# A ranked series of nanobody variants against a DUF5133 domain-containing protein

Target, a DUF5133 domain-containing protein: MLMPDPGFVRSLLSRYAELQMRCSERPDLKLRWQLDDVTYTLCVATGTRDIREALAVADRVLERSAQGTAAGDRSGGPAADAATP

Starting design, a 123-residue nanobody: EVQLVESGGGLVKPGGSLRLSCAASGFTVSGYTMAWFRQAPGKEREFVSAILHRTITVYARSVKGRFTISRDNAKNSLYLQMNSLRAEDTAVYYCAAILGYENISSKDSYDYWGQGTLVTVSS

Predicted complex (target, then binder):
Amino acid sequence: MLMPDPGFVRSLLSRYAELQMRCSERPDLKLRWQLDDVTYTLCVATGTRDIREALAVADRVLERSAQGTAAGDRSGGPAADAATP
Amino acid sequence: EVQLVESGGGLVKPGGSLRLSCAASGFTVSGYTMAWFRQAPGKEREFVSAILHRTITVYARSVKGRFTISRDNAKNSLYLQMNSLRAEDTAVYYCAAILGYENISSKDSYDYWGQGTLVTVSS
């Protein structure tokens, strides 16, 4: 499975959550279509066929990015062996 | 056993502030979508705010800009800072949790609930 860009995935998840809330507050066809669009985009970006799978992949992408960013920034590739903590 | 215990409710004048806390046990809050709901007398329980993953937050339109949700993973706790309180914010506030991000604004999606803490905003 292709690992999508974490920043993009975070923005999609944030928009998905906001649109879910907005749709629940009142019926609005435009908001529903926007929610359907972000749902589709999440599925495409995560290589999945439904929103449950897409959200699970998105969660893994964001968790891996948080771990990799912390480790990589301090230790970093070959040169990082000389880096201080 | 999973437990969520809210605290921090009370009586406050309009324009005032309160900070609600929700202590979780039996699971780790960082792995869950954590949310606040509220229920005013005679009304349905309604979504207030949620925090997903580390930093993603969502707010009901009626509270956005006045309320701030946060969590402290070391204390396994969820918080709601409520500023510029209005009479219409009077309600019992509930802490809730669900694994995942689907339908986070629907009360029917949440698996775990606290007992609630009463917030009264009155002159």

The site lay mainly on two helical stretches of the target, R10 to E25 and I51 to E63, where the hydrophobic L13, A17, M21, L55 and L62 sat among charged residues. The starting binder reached both stretches with its CDR2 and CDR3 loops, and its framework added contacts around target E18, M21 and E25.

All structures and effects on binding came from a structure prediction model's assessment of the interface, and none was measured. Residues are numbered sequentially along each chain, not by an antibody scheme, and every change was made in the binder.

## Candidate 1: I56W

Tryptophan at CDR2 position 56 was predicted to destabilize the complex relative to the starting design. The isoleucine had rested against target R10, L13 and S14, whereas the variant could not be placed on the target with confidence. An indole ring may be too bulky to sit so near the helix. I56 was retained.

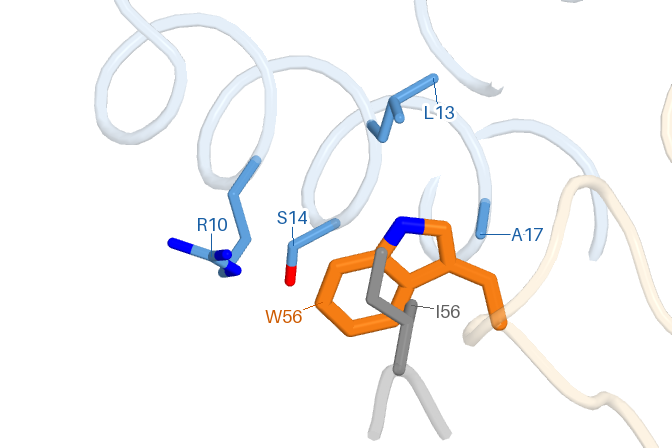
I56W beside target R10, L13 and S14, with the old side chain in gray, the new one in orange and target residues in blue. Each close-up shows one of several predicted models, with close polar atoms joined by dashes; the description keeps to bonds found in a majority of the models.

## Candidate 2: R54F+T55D

This CDR2 pair scored above the starting design and became the best design so far. Binder R54 had lain against target A66. F54 instead covered target L62 and E63 and made a backbone hydrogen bond to target R10. Binder T55 had hydrogen bonded to that arginine, but D55 only grazed it. Nearby, binder H53 left target L62 and E63 for a hydrogen bond to D59.

A phenyl ring against a leucine is a plausible source of the gain, although this candidate did not separate the two changes. Both were carried forward.

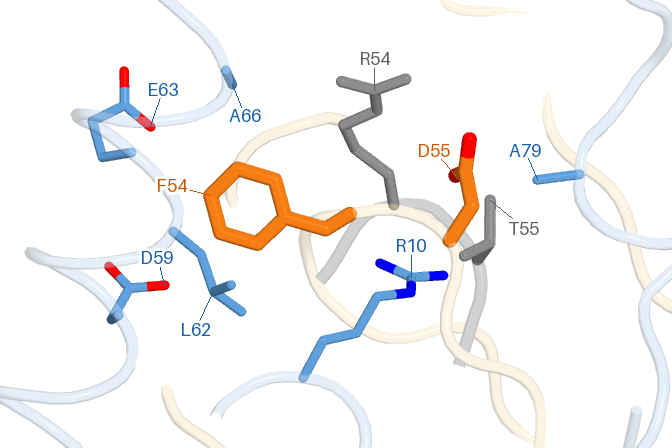
R54F+T55D with target R10, D59, L62, E63 and A66.

## Candidate 3: E102Y

The predicted effect of E102Y in CDR3 was positive, and the change was kept. Binder E102 had formed a salt bridge with target R52 in the starting design, but in the best design so far it only brushed R52 and the surrounding residues. Y102 settled against target I51, R52 and L55. This patch seemed to reward nonpolar contact more than a loosely paired charge.

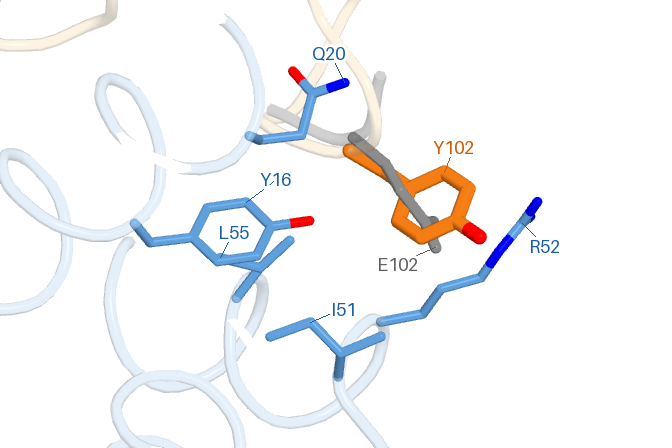
E102Y among target Y16, Q20, I51, R52 and L55.

## Candidate 4: I56L

By the model, I56L was less likely to bind than the best design so far, and it was set aside. Leucine kept the CDR2 contacts with target R10 and L13 but no longer reached S14. The salt bridge from framework K64 to target E18 also disappeared. The two side chains are isomers, so the loss suggested that shape mattered, with isoleucine's branch near the backbone fitting the helix better.

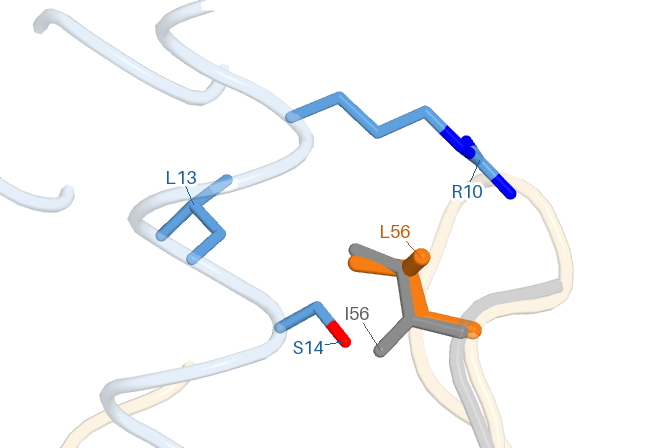
I56L against target R10, L13 and S14.

## Candidate 5: F54Y+N103P

These changes in CDR2 and CDR3 were together predicted to be very harmful, and neither was kept. Binder F54 had contacted target R10, L62, E63 and A66, while binder N103 had hydrogen bonded to target Q20. The model found no reliable arrangement for the variant, leaving no new contacts to compare. Proline removes the side-chain amide and restricts the backbone, and tyrosine adds a polar tip, so either could have been responsible.

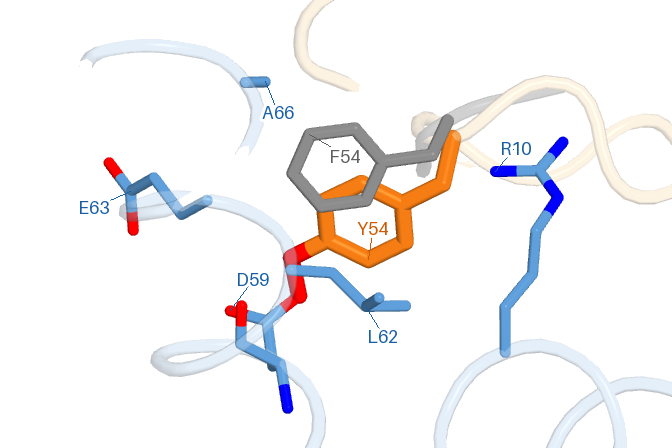
The F54Y change with target R10, D59, L62, E63 and A66.

## Candidate 6: Y102L

Leucine at CDR3 position 102 was predicted to stabilize the complex, giving a new best design so far. Tyrosine had touched target I51, R52 and L55, and leucine held only the last two, so wider contact did not explain the gain. A compact aliphatic group may simply fit better between target L55 and the hydrocarbon stem of R52.

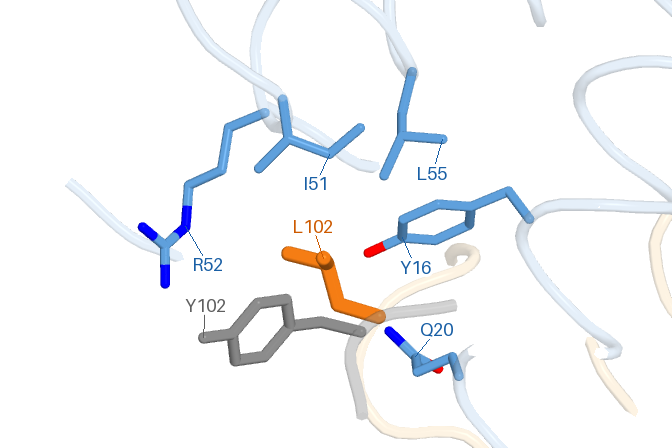
Y102L near target I51, R52 and L55.

## Candidate 7: I56L

Repeated on the design carrying L102, I56L scored far below the best design so far. The CDR2 leucine again met target R10 and L13 and missed S14. The same loss in two backgrounds strengthened the case for isoleucine's shape, though one missing contact hardly explained the size of this drop.

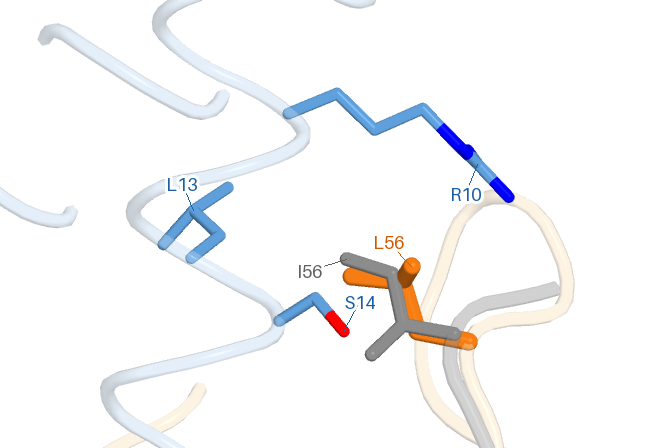
I56L with target R10, L13 and S14.

## Candidate 8: F54R

Returning CDR2 position 54 to arginine had a strongly negative predicted effect. The backbone hydrogen bond to target R10 and the contact with L62 survived, but the side chain now lay on target A66 instead of E63. A flexible, charged chain probably covered this surface less well than a flat ring. Because binder D55 stayed in place, the comparison showed that F54 mattered in its own right.

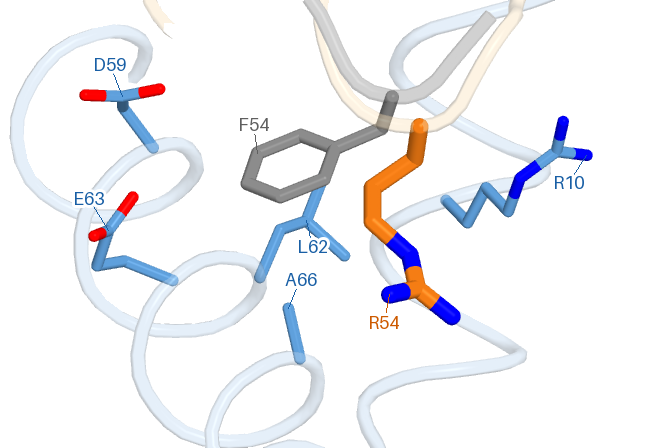
F54R beside target R10, L62, E63 and A66.

## Candidate 9: L99I

L99I was predicted to be harmful, so the leucine stayed. Neither residue at this CDR3 position made a lasting contact with the target, and the interface offered no explanation. An indirect effect on the shape of the loop was possible.

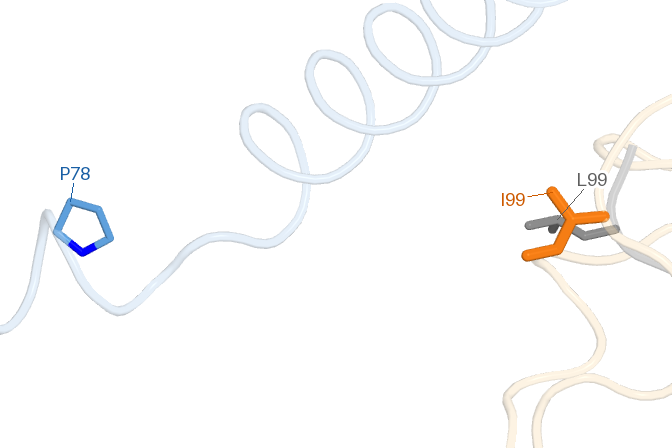
L99I shown with target P78.

## Candidate 10: F54D

With aspartate at CDR2 position 54, the binder was much less likely to bind, by the model. D54 preserved the backbone hydrogen bond to target R10 and still touched L62, but lost E63. The change probably gave up nonpolar coverage while bringing a negative charge close to the target's acidic D59 and E63. F54 remained.

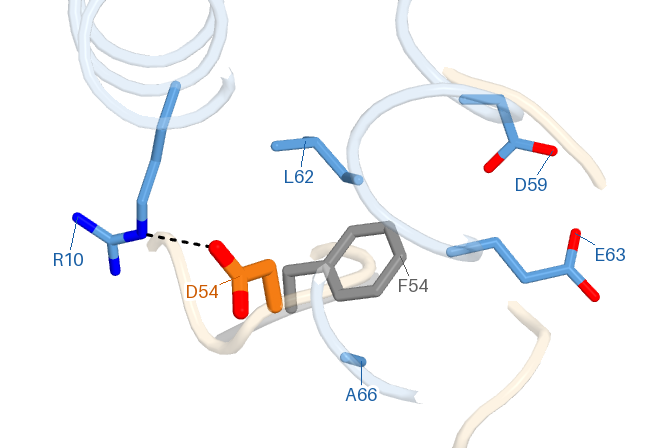
F54D with target R10, D59, L62 and E63.

## Candidate 11: Y101A+I104L

This CDR3 pair was predicted to destabilize the complex greatly and was dropped. Binder Y101 had spanned both helical stretches, lying against target L13, L55 and D59 and hydrogen bonding to D59. Alanine reached only L55. Binder L104 kept the isoleucine's backbone hydrogen bond to target Q20 and added packing on A17 and Q20, while binder H53 and F54 came against target D59.

The added contacts did not make up the difference. Removal of the tyrosine looked the likelier cause, but the pair alone could not establish that.

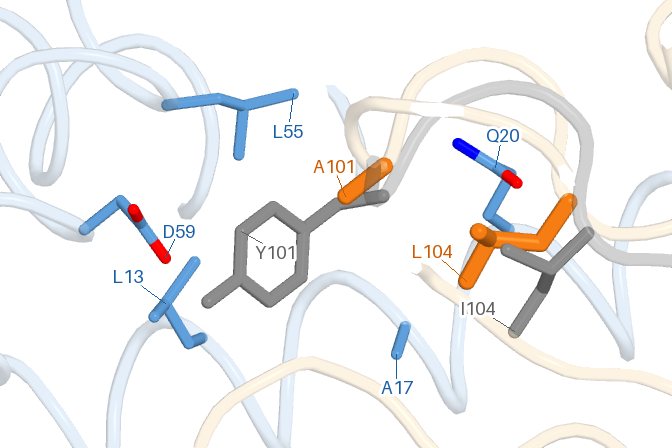
Y101A+I104L among target L13, A17, Q20, L55 and D59.

## Candidate 12: D55Y

D55Y in CDR2 scored far below the best design so far. In that design, D55 made a backbone hydrogen bond to target R10. Tyrosine only skimmed the arginine, although neighbouring F54 gained a contact with target A66. A small acidic residue may suit this spot by supporting the loop's backbone geometry and complementing the nearby positive charge.

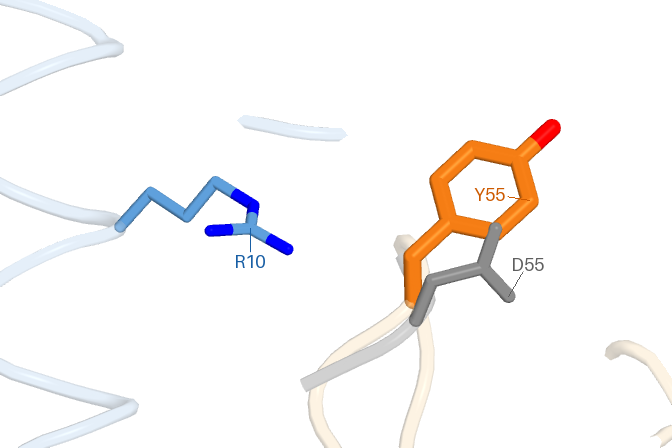
D55Y next to target R10.

## Candidate 13: Y101A

On its own, Y101A was predicted to be very harmful. The tyrosine's packing on target L13, L55 and D59 and its hydrogen bond to D59 gave way to glancing contacts with Y16, Q20 and L55. Elsewhere in CDR3, L102 lost target R52, and N103 gained a hydrogen bond to target Q20. Removing this side chain was therefore enough for a large predicted loss, consistent with a role in anchoring the loop.

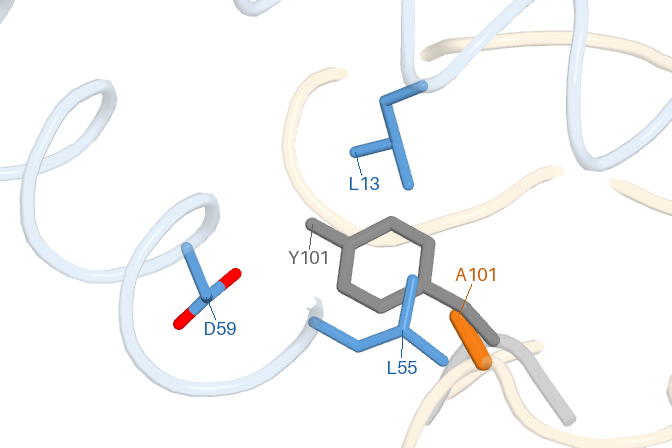
Y101A facing target L13, L55 and D59.

## Candidate 14: I56F

The model rated I56F much less likely to bind than the best design so far. Phenylalanine met the same target residues as isoleucine, R10, L13 and S14, and binder Y101 even gained a backbone hydrogen bond to target Q20. The contacts did not account for the result. Alongside tryptophan and leucine, it suggested that this CDR2 position needed a particular shape as well as hydrophobicity.

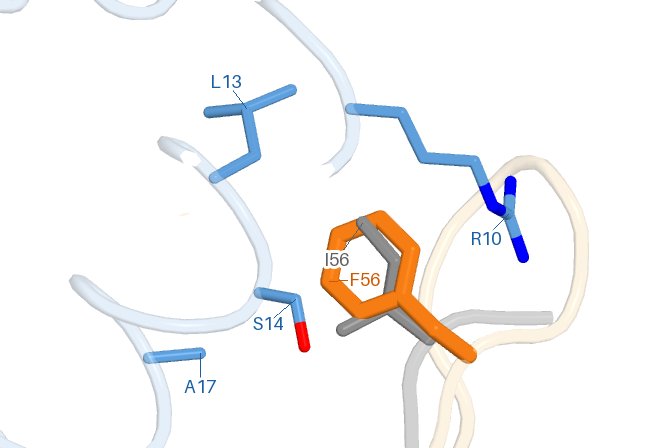
I56F against target R10, L13, S14 and A17.

## Candidate 15: G31D+F54N

The predicted effect of this pair was strongly negative, and it was not carried forward. G31 in CDR1 had no persistent target contact, whereas F54 in CDR2 had engaged target R10, L62 and E63. The variant's placement was too uncertain to assign contacts. Losing the ring would fit the other results at position 54, but replacing a flexible glycine could also have contributed.

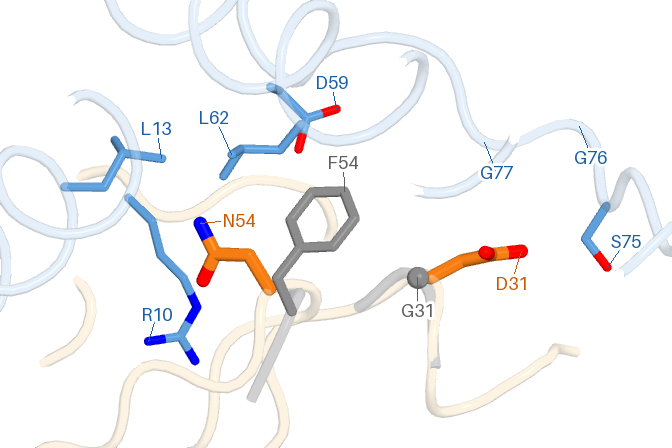
G31D+F54N laid onto the earlier design's pose, with target residues including R10, L13, D59 and L62.

## Candidate 16: D55Y+Y101F

Combining these CDR2 and CDR3 changes was predicted to destabilize the complex severely. Y55 again lost the backbone hydrogen bond to target R10. F101 kept the packing on target L13, L55 and D59 but, lacking a hydroxyl, lost the hydrogen bond to D59. Binder L102 also left target R52, while binder F54 picked up target A66. D55Y had already scored far lower alone, so the cost of removing the hydroxyl remained unknown.

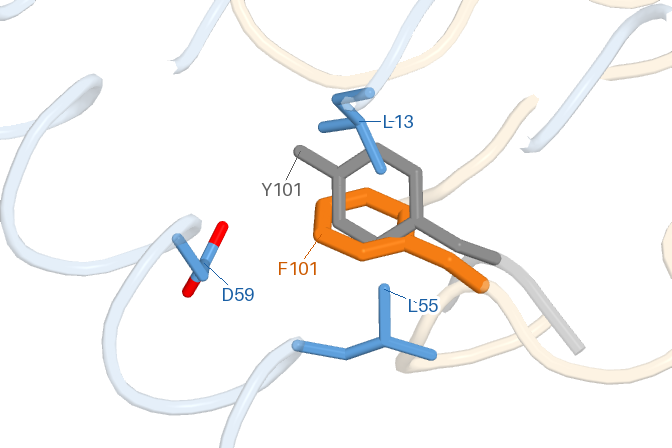
The Y101F change with target L13, L55 and D59.

## Candidate 17: F54Y

As a single change, F54Y scored far below the best design so far. Tyrosine kept the CDR2 phenylalanine's contacts with target R10, L62 and E63, and added packing on A66 and a hydrogen bond to the backbone of E63. Nothing in these contacts explained the drop. Burying the hydroxyl may have cost more than the new bond returned.

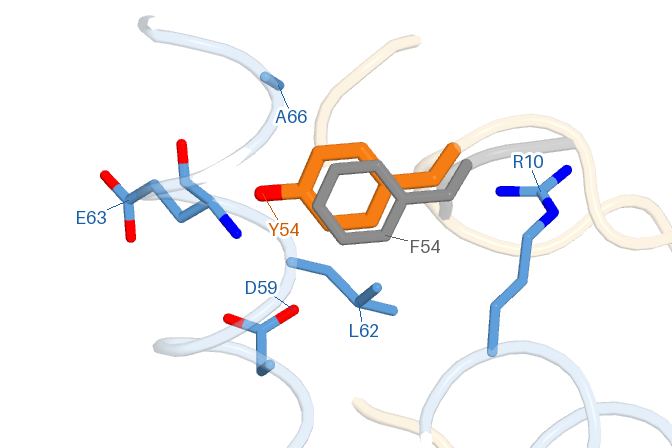
F54Y beside target R10, L62, E63 and A66.

## Candidate 18: H53R

Arginine at CDR2 position 53 was predicted to be helpful, and this candidate became the best design so far. Histidine had hydrogen bonded to target D59, whereas arginine formed salt bridges with both D59 and E63. These acids lie about one helical turn apart, an arrangement that probably suits a long, positively charged side chain better than a short and mostly neutral one.

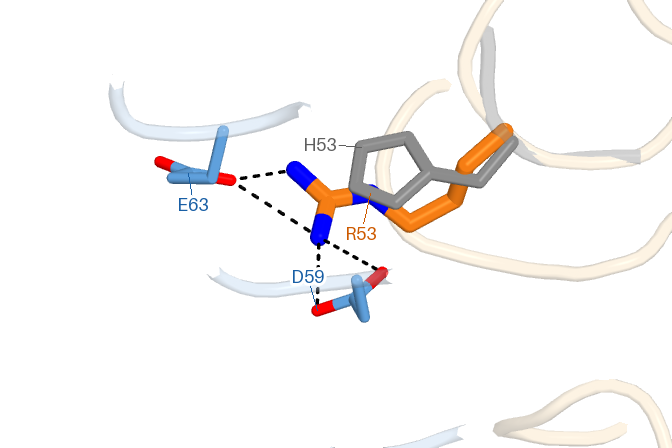
H53R with target D59 and E63.

## Candidate 19: N103Y

N103Y in CDR3 was predicted to be harmless, scoring about level with the best design so far, and asparagine was retained. Both residues made a backbone hydrogen bond to target Q20. A contact through the main chain would explain why such a different side chain was tolerated.

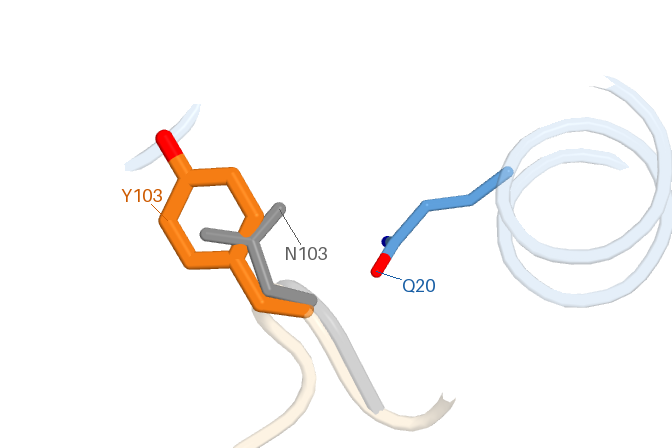
N103Y next to target Q20.

## The final design: H53R+R54F+T55D+E102L

The best design overall was candidate 18: EVQLVESGGGLVKPGGSLRLSCAASGFTVSGYTMAWFRQAPGKEREFVSAILRFDITVYARSVKGRFTISRDNAKNSLYLQMNSLRAEDTAVYYCAAILGYLNISSKDSYDYWGQGTLVTVSS

It scored far above the starting design, and its interface was predicted with confidence. Three of its changes lay in CDR2, and the fourth, reached by way of tyrosine, lay in CDR3.

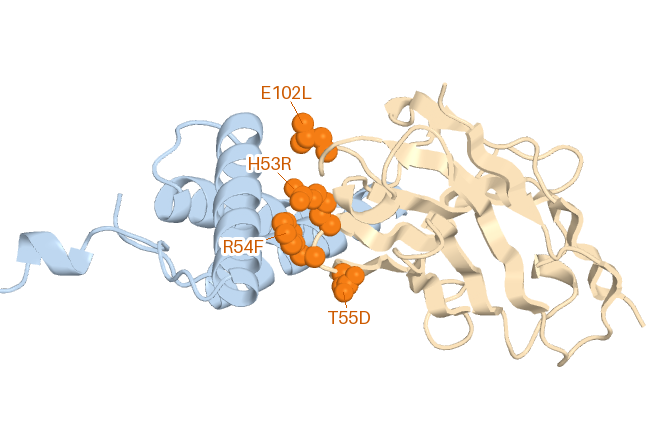
The final complex, with the target in pale blue, the binder in pale orange and side chains that differ from the start as orange spheres.

## What this target wants from a binder

In CDR2, the predictions favored arginine at 53 to pair with target D59 and E63, phenylalanine at 54 to cover target L62 and E63, and isoleucine at 56 against target R10, L13 and S14. At 55, beside target R10, they preferred aspartate to tyrosine.

In CDR3, they favored tyrosine at 101, spanning target L13, L55 and D59, and a compact hydrophobic residue at 102 against target R52 and L55. Position 103 accepted asparagine or tyrosine. Binder F47, V58 and S105 around target M21, and the salt bridge from binder K64 to target E18, also formed part of the modelled interface but were never varied.

The predictions argued against shrinking Y101 to alanine, putting a charge or hydroxyl at 54, or placing an aromatic ring at 55 or 56. Even the conservative I56L and L99I scored lower, and F54Y did so despite added contacts. Well-matched shape and charge appeared to count for more than the number of residues touched.